A tryptophan, set in a β-strand among leucine, isoleucine and methionine side chains, was the most distinctive residue of the site studied here. It belonged to a DUF2147 domain-containing protein from Roseivirga, and the binder was a nanobody (VHH). Every structure was computed, and every verdict rested on a prediction of the interface, with no affinity measured.

Target, possibly one domain of the full protein: MKATFGFGTIFVLSIPNSEIMKAVLTLLFGIIMLLPQEVDKGDVIGNWEGKIEAPGVDLKIVFHITYLNKELGATMDSPSQDAFGLKMDEVKYTEQGLEMTIKQYNGTFKGKAKDGKIIGKWTQGGQTFDLNLTRIKRTGTS

Starting nanobody: QVQLVESGGGLVQAGGSLRLSCAASGSISNAFSIGWYRQAPGKQRELVAAIYMGLTTDYADSVKGRFTLSRDNAKNTVYLQMNSLKPEDTAVYYCNVRKGGSYWGQGTQVTVSS

Predicted complex (target, then binder):
């Protein structure tokens, strides 16, 4: 604590350092426990593939998740349908998991990232399907 | 709940054309899938053509280049244009929509004579 010299204005109160430290640590710990827990966006950044198993068809799905200018973004591919680079309108990653939406098709992905996988579901048109994602390793050149 | 009614089936000579229609009682916009299936006597129902996820149409190999799926969302109607018909295309054709559930029509008979 910096003190200005002068008896009437100096609160160089040598509050015992251990008591101040305990109070500060307790307050800081309490504040930290009240703050939302941050997630590591590295859990979801990258290229991911999975498959929607619908009756009569399997649809390969690829997500390309990026973090640019402090904003998560993503594109979706459906290679068996020759659809590539479909921009997701919203991408959120919180304690509740990853959520990505594409409003043009009324489609939503929700999943939980754990151990290099994202276990999730695709919902569209009131239908919900499992969509479990594994990370794609870059092939060939870089 | 969506009700589907197919029409446009009939008897046609090989090489001919037919256009099937499927009228839906409700909106088919943003459905997960919209498509046509067929079932020949003694066989399993098989995919003919479908749109999944609102993306491009998937066709069975046996109909590629001959059949075209289309839709008119304003009329809640799905179409199957069938050209260059073959006797092997003889079947009952069913419309299917997956939106809030899976819905089937009652089917329309297509018979292709030699």
């Amino acid at each position: 604590m910096k003190a200005t010299f002068g008896f009437g204005t100096i609160f160089v109160l040598s509050i015992p350092n251990s008591e101040i430290m305990k109070a500060v640590l307790t307050l800081l710990f309490g504040i930290i426990m009240l703050l939302p827990q941050e997630v590591d966006k590295g859990d979801v950044i990258g290229n991911w593939e999975g498959k929607i198993e619908a009756p009569g068809v399997d649809l390969k799905i690829v997500f390309h998740i990026t973090y640019l200018n402090k904003e998560l973004g993503a594109t979706m591919d459906s290679p068996s349908q020759d659809a590539f680079g479909l921009k997701m309108d919203e991408v959120k990653y919180t304690e509740q998991g990853l959520e990505m939406t594409i409003k043009q098709y009324n489609g939503t992905f929700k999943g939980k990232a754990k151990d290099g996988k994202i276990i999730g579901k695709w919902t569209q048109g009131g239908q919900t399907f499992d969509l479990n994602l594994t990370r794609i390793k870059r092939t060939g050149t870089s | 709940q969506v009700q589907l009614v197919e029409s446009g089936g009939g008897l046609v000579q090989a090489g001919g054309s037919l256009r099937l229609s499927c009228a839906a009682s409700g909106s088919i916009s943003n459905a997960f899938s919209i498509g046509w299936y067929r079932q020949a006597p003694g066989k399993q129902r098989e995919l003919v053509a479908a749109i999944y996820m609102g993306l491009t149409t998937d066709y069975a190999d046996s109909v590629k280049g001959r059949f075209t799926l289309s839709r008119d969302n304003a009329k809640n109607t799905v179409y199957l244009q069938m050209n260059s018909l073959k006797p092997e295309d003889t079947a009952v054709y069913y419309c299917n929509v997956r939106k809030g559930g899976s819905y089937w029509g009652q089917g329309t008979q297509v018979t292709v004579s030699s």

Residues are numbered sequentially along each chain, so the nanobody's positions follow no antibody convention. The tryptophan was the target's W122. In the starting model, the binder's CDR2 lay against it and its neighbors, CDR1 touched the target near Q124 and F129, and CDR3 ran beside the target's G125 and Q127. A script chose the mutations, and each mutant was made from the best design so far and compared with it.

## Mutant 1: K99R and G100W

Both mutations fell in CDR3, where K99 rested against the target's G125 and G100 formed a backbone-to-backbone hydrogen bond with the same glycine. The calculation strongly disfavored the pair. No reliable pose emerged, so there were no new contacts to read. A bulky indole or a broader cationic group may have disturbed the close approach of the two backbones, but their effects could not be separated.

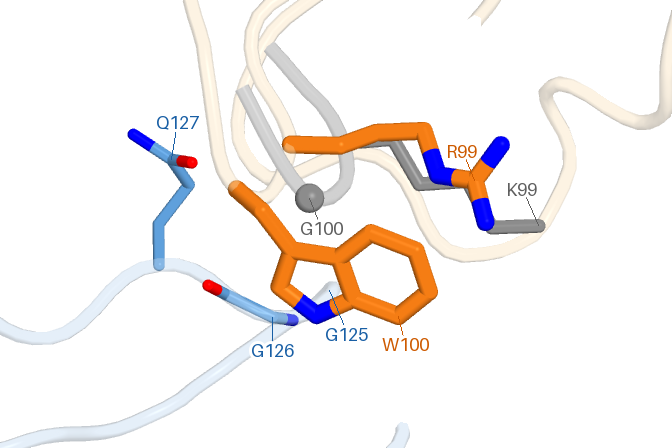
K99R and G100W overlaid on the earlier pose, with old side chains in gray, new ones in orange and the target's G125, G126 and Q127 in blue. Throughout, dashed lines are the polar contacts of just the one model drawn; the text goes by what most predictions agree on, which may be fewer bonds.

## Mutant 2: L55G

L55, in CDR2, lay against the target's Q81, A83, L86 and Y105. Its replacement by glycine was disfavored, and the mutant could not be placed with confidence. Glycine has no side chain, so the change probably uncovered the largely nonpolar patch that leucine had shielded from water.

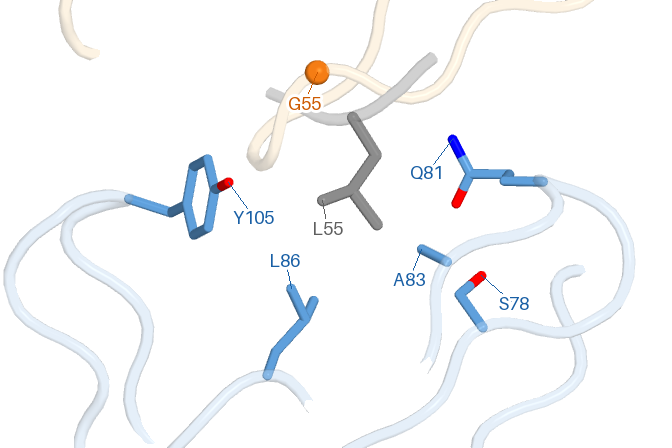
L55G overlaid on the earlier pose, near the target's Q81, A83, L86 and Y105.

## Mutant 3: F32L and G54Y

F32, in CDR1, packed against the target's A54, Q124, Q127 and F129, while G54, in CDR2, only grazed the target's Y105 and Q124. Together, leucine and tyrosine at these positions were heavily disfavored. The binding mode became uncertain. One mutation removed a ring and the other put a ring where there had been no side chain, so lost packing, crowding or both could have been responsible.

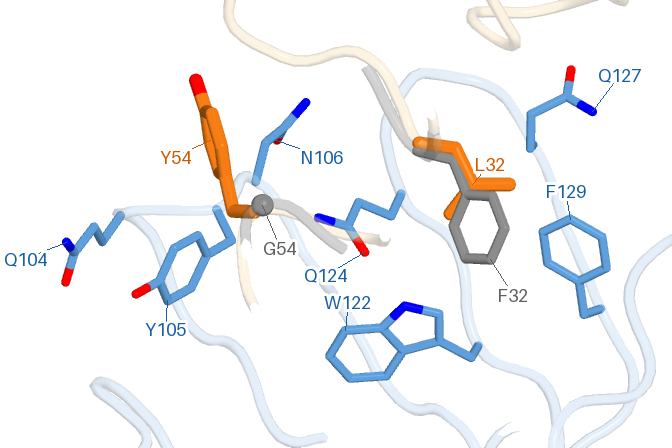
F32L and G54Y overlaid on the earlier pose, among target residues including Y105, W122, Q124 and F129.

## Mutant 4: L55P

Proline replaced the binder leucine that touched the target's Q81, A83, L86 and Y105. This mutant was strongly disfavored by the calculation and had no dependable pose. Proline is nonpolar, but it reaches less far than leucine, lacks an amide hydrogen and restricts the backbone. It may have bent CDR2 as well as leaving the patch uncovered.

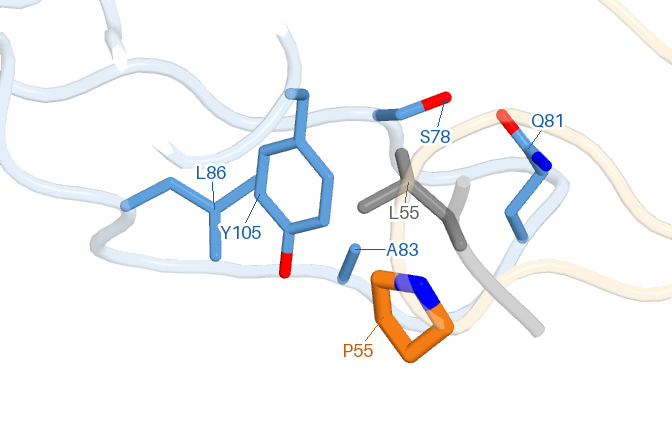
L55P overlaid on the earlier pose, with the target's Q81, A83, L86 and Y105.

## Mutant 5: N30G and L55K

N30, in CDR1, lay against the target's N106 and became glycine. L55, on the patch around the target's L86 and Y105, became lysine. The calculation disfavored the combination by a wide margin and settled on no convincing complex. A charge on that patch would plausibly be costly to strip of water, though the loss of the N30 side chain may also have mattered.

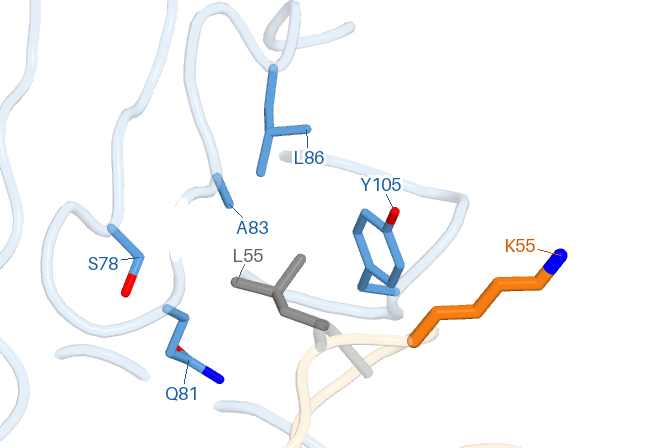
L55K overlaid on the earlier pose, beside the target's A83, L86 and Y105.

## Mutant 6: M53N

M53, in CDR2, reached into the cluster formed by the target's I52, L59, I61, M76 and W122, and its backbone hydrogen-bonded to the target's Q124. Asparagine in its place was strongly disfavored. The prediction gave no trustworthy pose. Methionine is long, flexible and nonpolar, well suited to an irregular hydrophobic pocket. A shorter amide would probably leave space unfilled and find few hydrogen-bonding partners there.

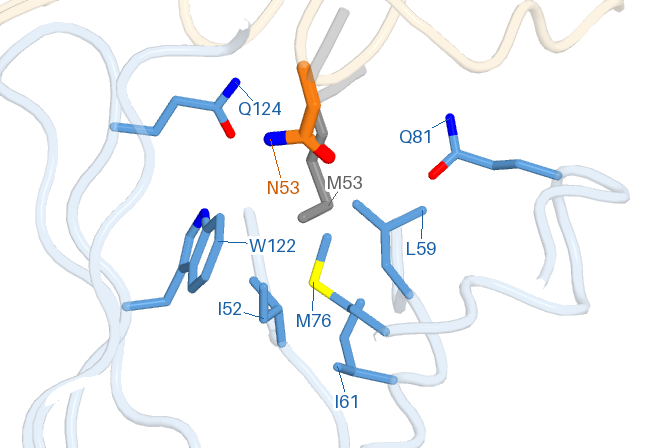
M53N overlaid on the earlier pose, amid the target's I52, L59, I61, M76 and W122.

## Mutant 7: G54D

The binder's G54, which made only glancing contact with the target's Y105 and Q124, was changed to aspartate. The result was sharply disfavored, with no well-defined pose. So light a contact did not account for so large an effect. The loop may have needed a backbone conformation most accessible to glycine, or there may have been no room for a side chain, least of all a charged one.

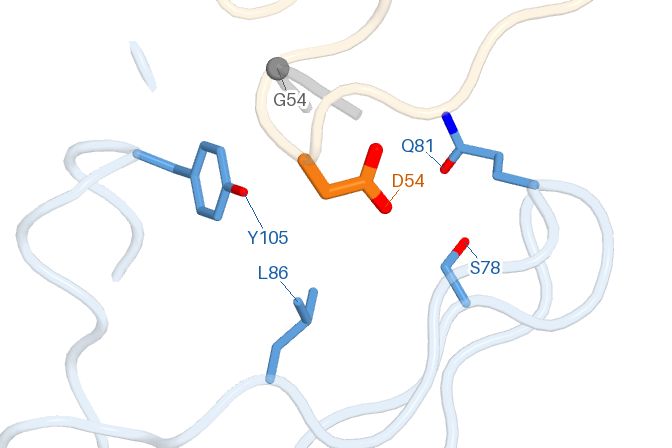
G54D overlaid on the earlier pose, near the target's Q81, L86 and Y105.

## Mutant 8: Y52F

Y52, in CDR2, packed against the target's V57 and L59 and made a backbone hydrogen bond to its Q81. The calculation favored phenylalanine, and this mutant became the best design so far. F52 kept those contacts and added the target's A54. The binder's framework residue Y37 gained a hydrogen bond to the backbone of the target's P55, while the binder's L55 and K99 lost their packing against A83 and G125, respectively. Without its hydroxyl, the ring probably sat more comfortably on this aliphatic surface.

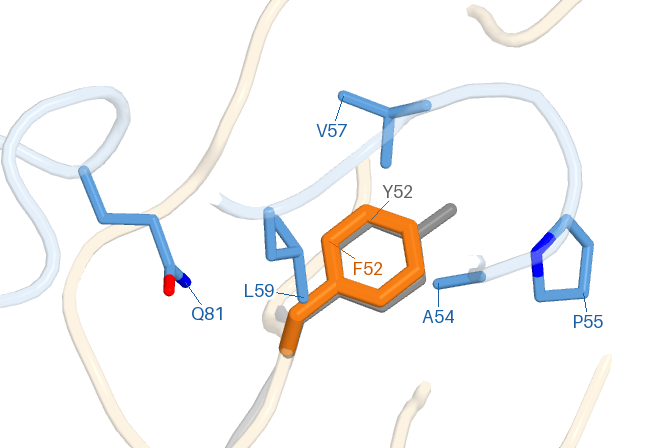
Y52F with the target's A54, P55, V57, L59 and Q81.

## Mutant 9: F52A and G54V

Alanine replaced the binder's F52, which covered the target's A54, V57 and L59. Valine replaced the binder's G54, at the fringe of the target's Y105 and Q124. The double mutant was strongly disfavored, and its placement was unresolved. Removing the ring would be expected to cost packing, and a β-branched residue might strain the loop, but neither change was isolated.

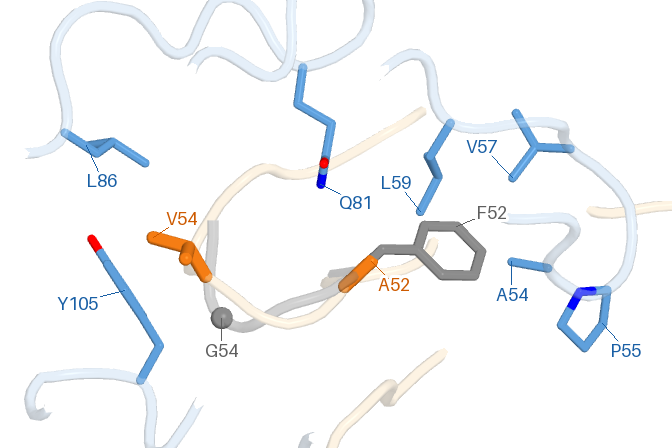
F52A and G54V overlaid on the earlier pose, with target residues including V57, L59, Q81 and Y105.

## Mutant 10: G101T

G101, in CDR3, now only brushed the target's Q127. Threonine at this position was disfavored by the calculation. It touched Q127 just as lightly, so the contacts offered no explanation. The cost may have lain in the loop's reduced freedom.

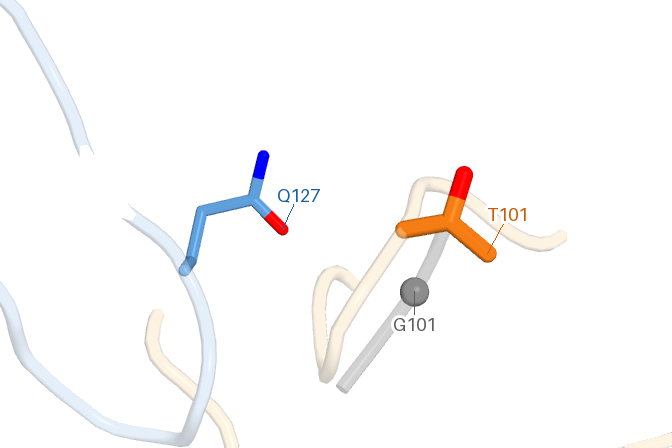
G101T beside the target's Q127.

## Mutant 11: D58N and G100Y

D58, in CDR2, skimmed the target's V57, L59, S80 and Q81, and G100 held its backbone hydrogen bond to the target's G125. The pair of mutations was favored, and both were carried forward with Y52F. N58 remained peripheral. Y100 kept the hydrogen bond and packed against the target's G125 and G126, while the binder's L55 regained contact with A83.

Glycines leave their backbone exposed, offering a flat surface on which an aromatic ring can lie. That may have been the benefit, although removing the charge at position 58 could also have helped. The result did show that a large residue could fit at position 100, so bulk alone was an incomplete explanation for the first mutant.

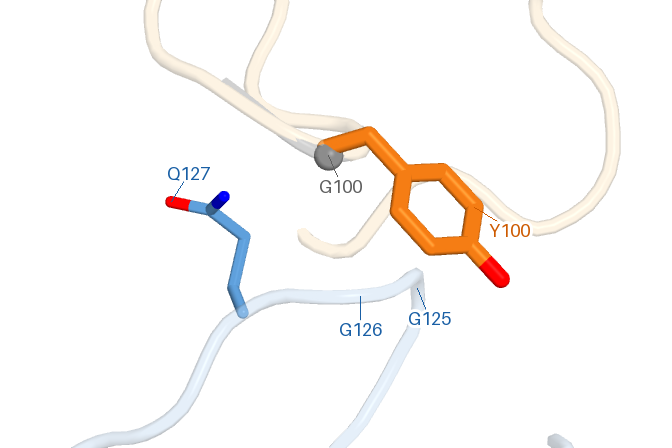
G100Y with the target's G125, G126 and Q127.

## Mutant 12: F52R

Arginine replaced the binder's F52, whose ring lay on the target's A54, V57 and L59 and whose backbone bonded to Q81. The calculation disfavored the exchange. The nanobody adopted a different pose, with R52 against the target's Y105 and making a backbone hydrogen bond to Q124. The aliphatic surface was presumably a poor place for a guanidinium group.

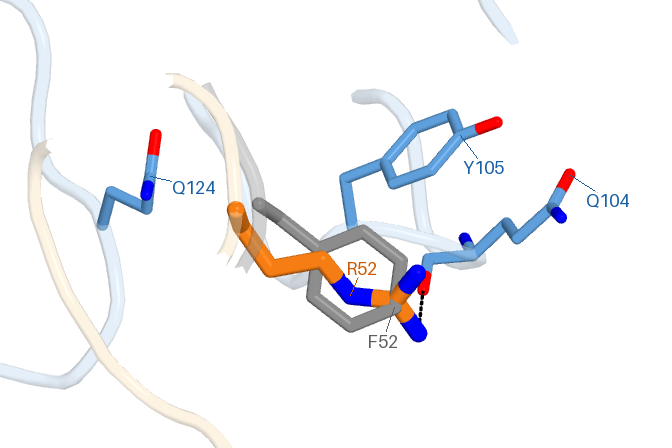
F52R near the target's Q104, Y105 and Q124, with the earlier binder overlaid on the new pose.

## Mutant 13: F32L

This time leucine was the only change, replacing the binder's ring against the target's A54, Q124, Q127 and F129. It was strongly disfavored. The pose shifted, and L32 landed on the target's A83 and L86. Hydrophobicity alone was apparently insufficient: the original site seemed to need a broad, flat side chain next to F129. This mutation could thus have accounted for much of the third mutant's loss.

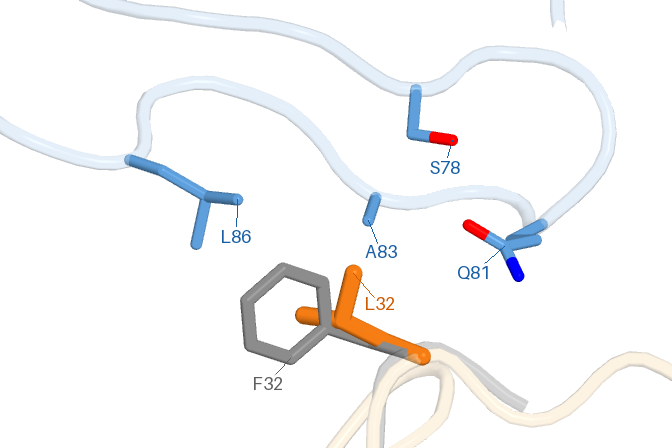
F32L near the target's Q81, A83 and L86, with the earlier binder overlaid on the new pose.

## Mutant 14: F52H and L55M

The binder's F52 packed on the target's A54, V57 and L59, and its L55 on the target's Q81, A83, L86 and Y105. With histidine and methionine in their places, the design was heavily disfavored. H52 kept V57 and L59 but lost A54 and the hydrogen bond to Q81, and M55 traded Y105 for S78. In the binder's framework, Y37 lost its hold on the target's P55, and L47 left the target's G56. The smaller, more polar ring or the differently shaped chain may have nudged the whole interface.

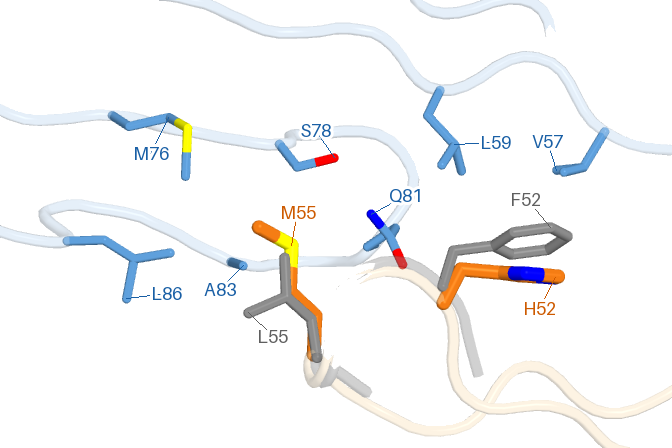
F52H and L55M with target residues including V57, L59, S78, A83 and L86.

## Mutant 15: R98V

R98, in CDR3, packed against the target's P55 and Q127 and hydrogen-bonded to that glutamine. Valine was strongly favored by the calculation and joined the best design so far. V98 packed against both residues without the hydrogen bond, and the backbone of the binder's G101 bonded to Q127 instead. Some packing was lost, between the binder's F32 and Q127, its L47 and G56, and its Y100 and G125.

The contacts alone therefore did not explain the size of the gain. A compact nonpolar group may have suited the target's proline better than a long, charged one, and may have let CDR3 settle against Q127.

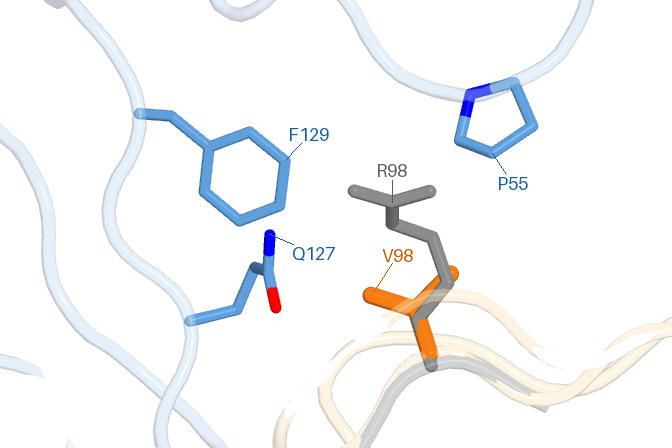
R98V with the target's P55, Q127 and F129.

## Mutant 16: F52M

Methionine replaced the binder's F52, still seated on the target's A54, V57 and L59. The calculation disfavored it. M52 reached the same residues, and both it and the binder's T56 gained backbone hydrogen bonds to the target's Q81, although L55 lost A83. The extra bonds did not compensate, perhaps because a rigid ring covered this surface better than a flexible chain.

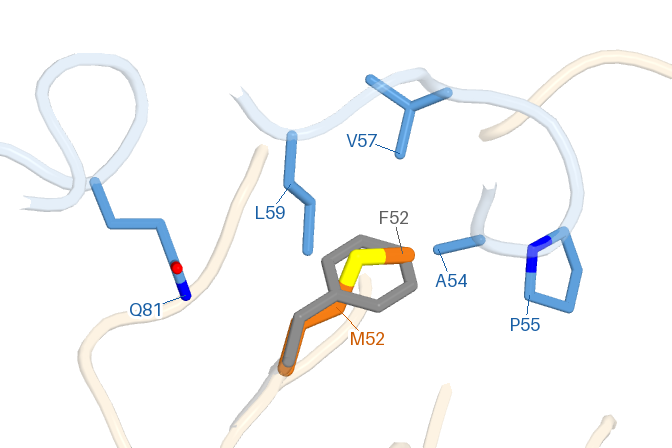
F52M with the target's A54, P55, V57, L59 and Q81.

## Mutant 17: N58G

The binder's N58, in faint contact with the target's L59, S80 and Q81, became glycine. This mutant was disfavored relative to the best design so far. G58 made no consistent contact with the target, and the binder's L55 slipped off A83. These small changes explained little, but glycine may have loosened the segment supporting CDR2.

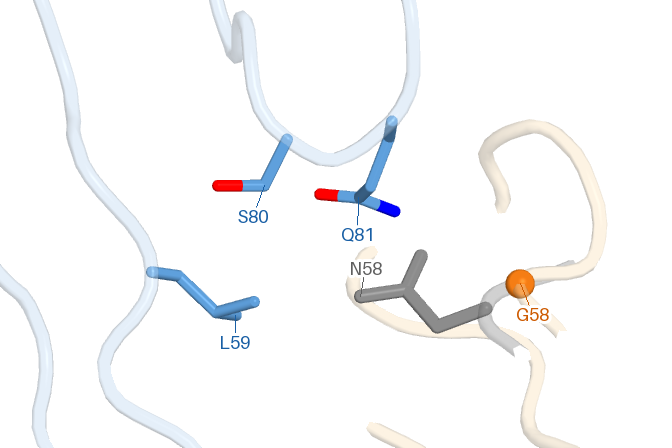
N58G near the target's L59, S80 and Q81.

## What the target wanted

The best design overall was mutant 15, carrying Y52F, D58N, R98V and G100Y. The calculation strongly favored it over the starting nanobody and gave it a confidently predicted interface.

Final nanobody: QVQLVESGGGLVQAGGSLRLSCAASGSISNAFSIGWYRQAPGKQRELVAAIFMGLTTNYADSVKGRFTLSRDNAKNTVYLQMNSLKPEDTAVYYCNVVKYGSYWGQGTQVTVSS

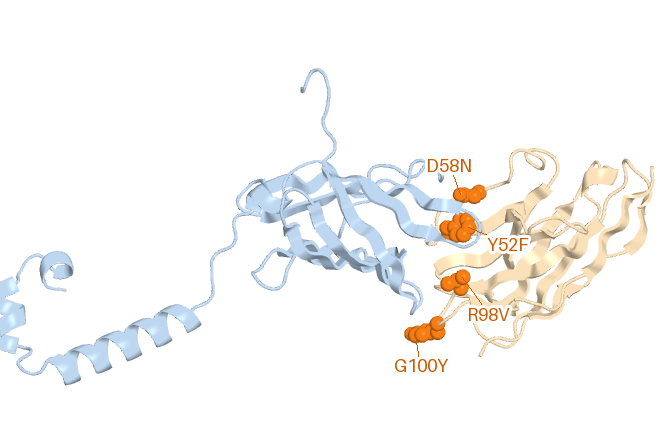
The final complex, with the target in pale blue, the binder in pale orange and the side chains that differ from the start as orange spheres.

The predictions favored a hydrophobic center supplied by CDR2. The binder's M53 occupied the pocket at the target's W122, and its L55 covered the patch at L86 and Y105, with glycine retained between them. Phenylalanine was the preferred residue at binder position 52, on the target's A54, V57 and L59, and at position 32, beside the target's F129.

Around that center, the calculation favored a small nonpolar residue at binder position 98, against the target's P55. Tyrosine at 100, over the target's G126, and asparagine at 58 were favored as a pair. The modelled hydrogen bonds all involved backbone atoms, linking the binder's Y37, M53, T56, Y100 and G101 to the target's P55, Q124, Q81, G125 and Q127, respectively.

The predictions argued against polar or charged side chains at binder positions 52 to 55, against giving up either phenylalanine ring, and against glycine at 55 or 58, proline at 55 and threonine at 101. An added hydrogen bond was no guarantee of better predicted binding, which seemed to depend more on nonpolar side chains of the right shape.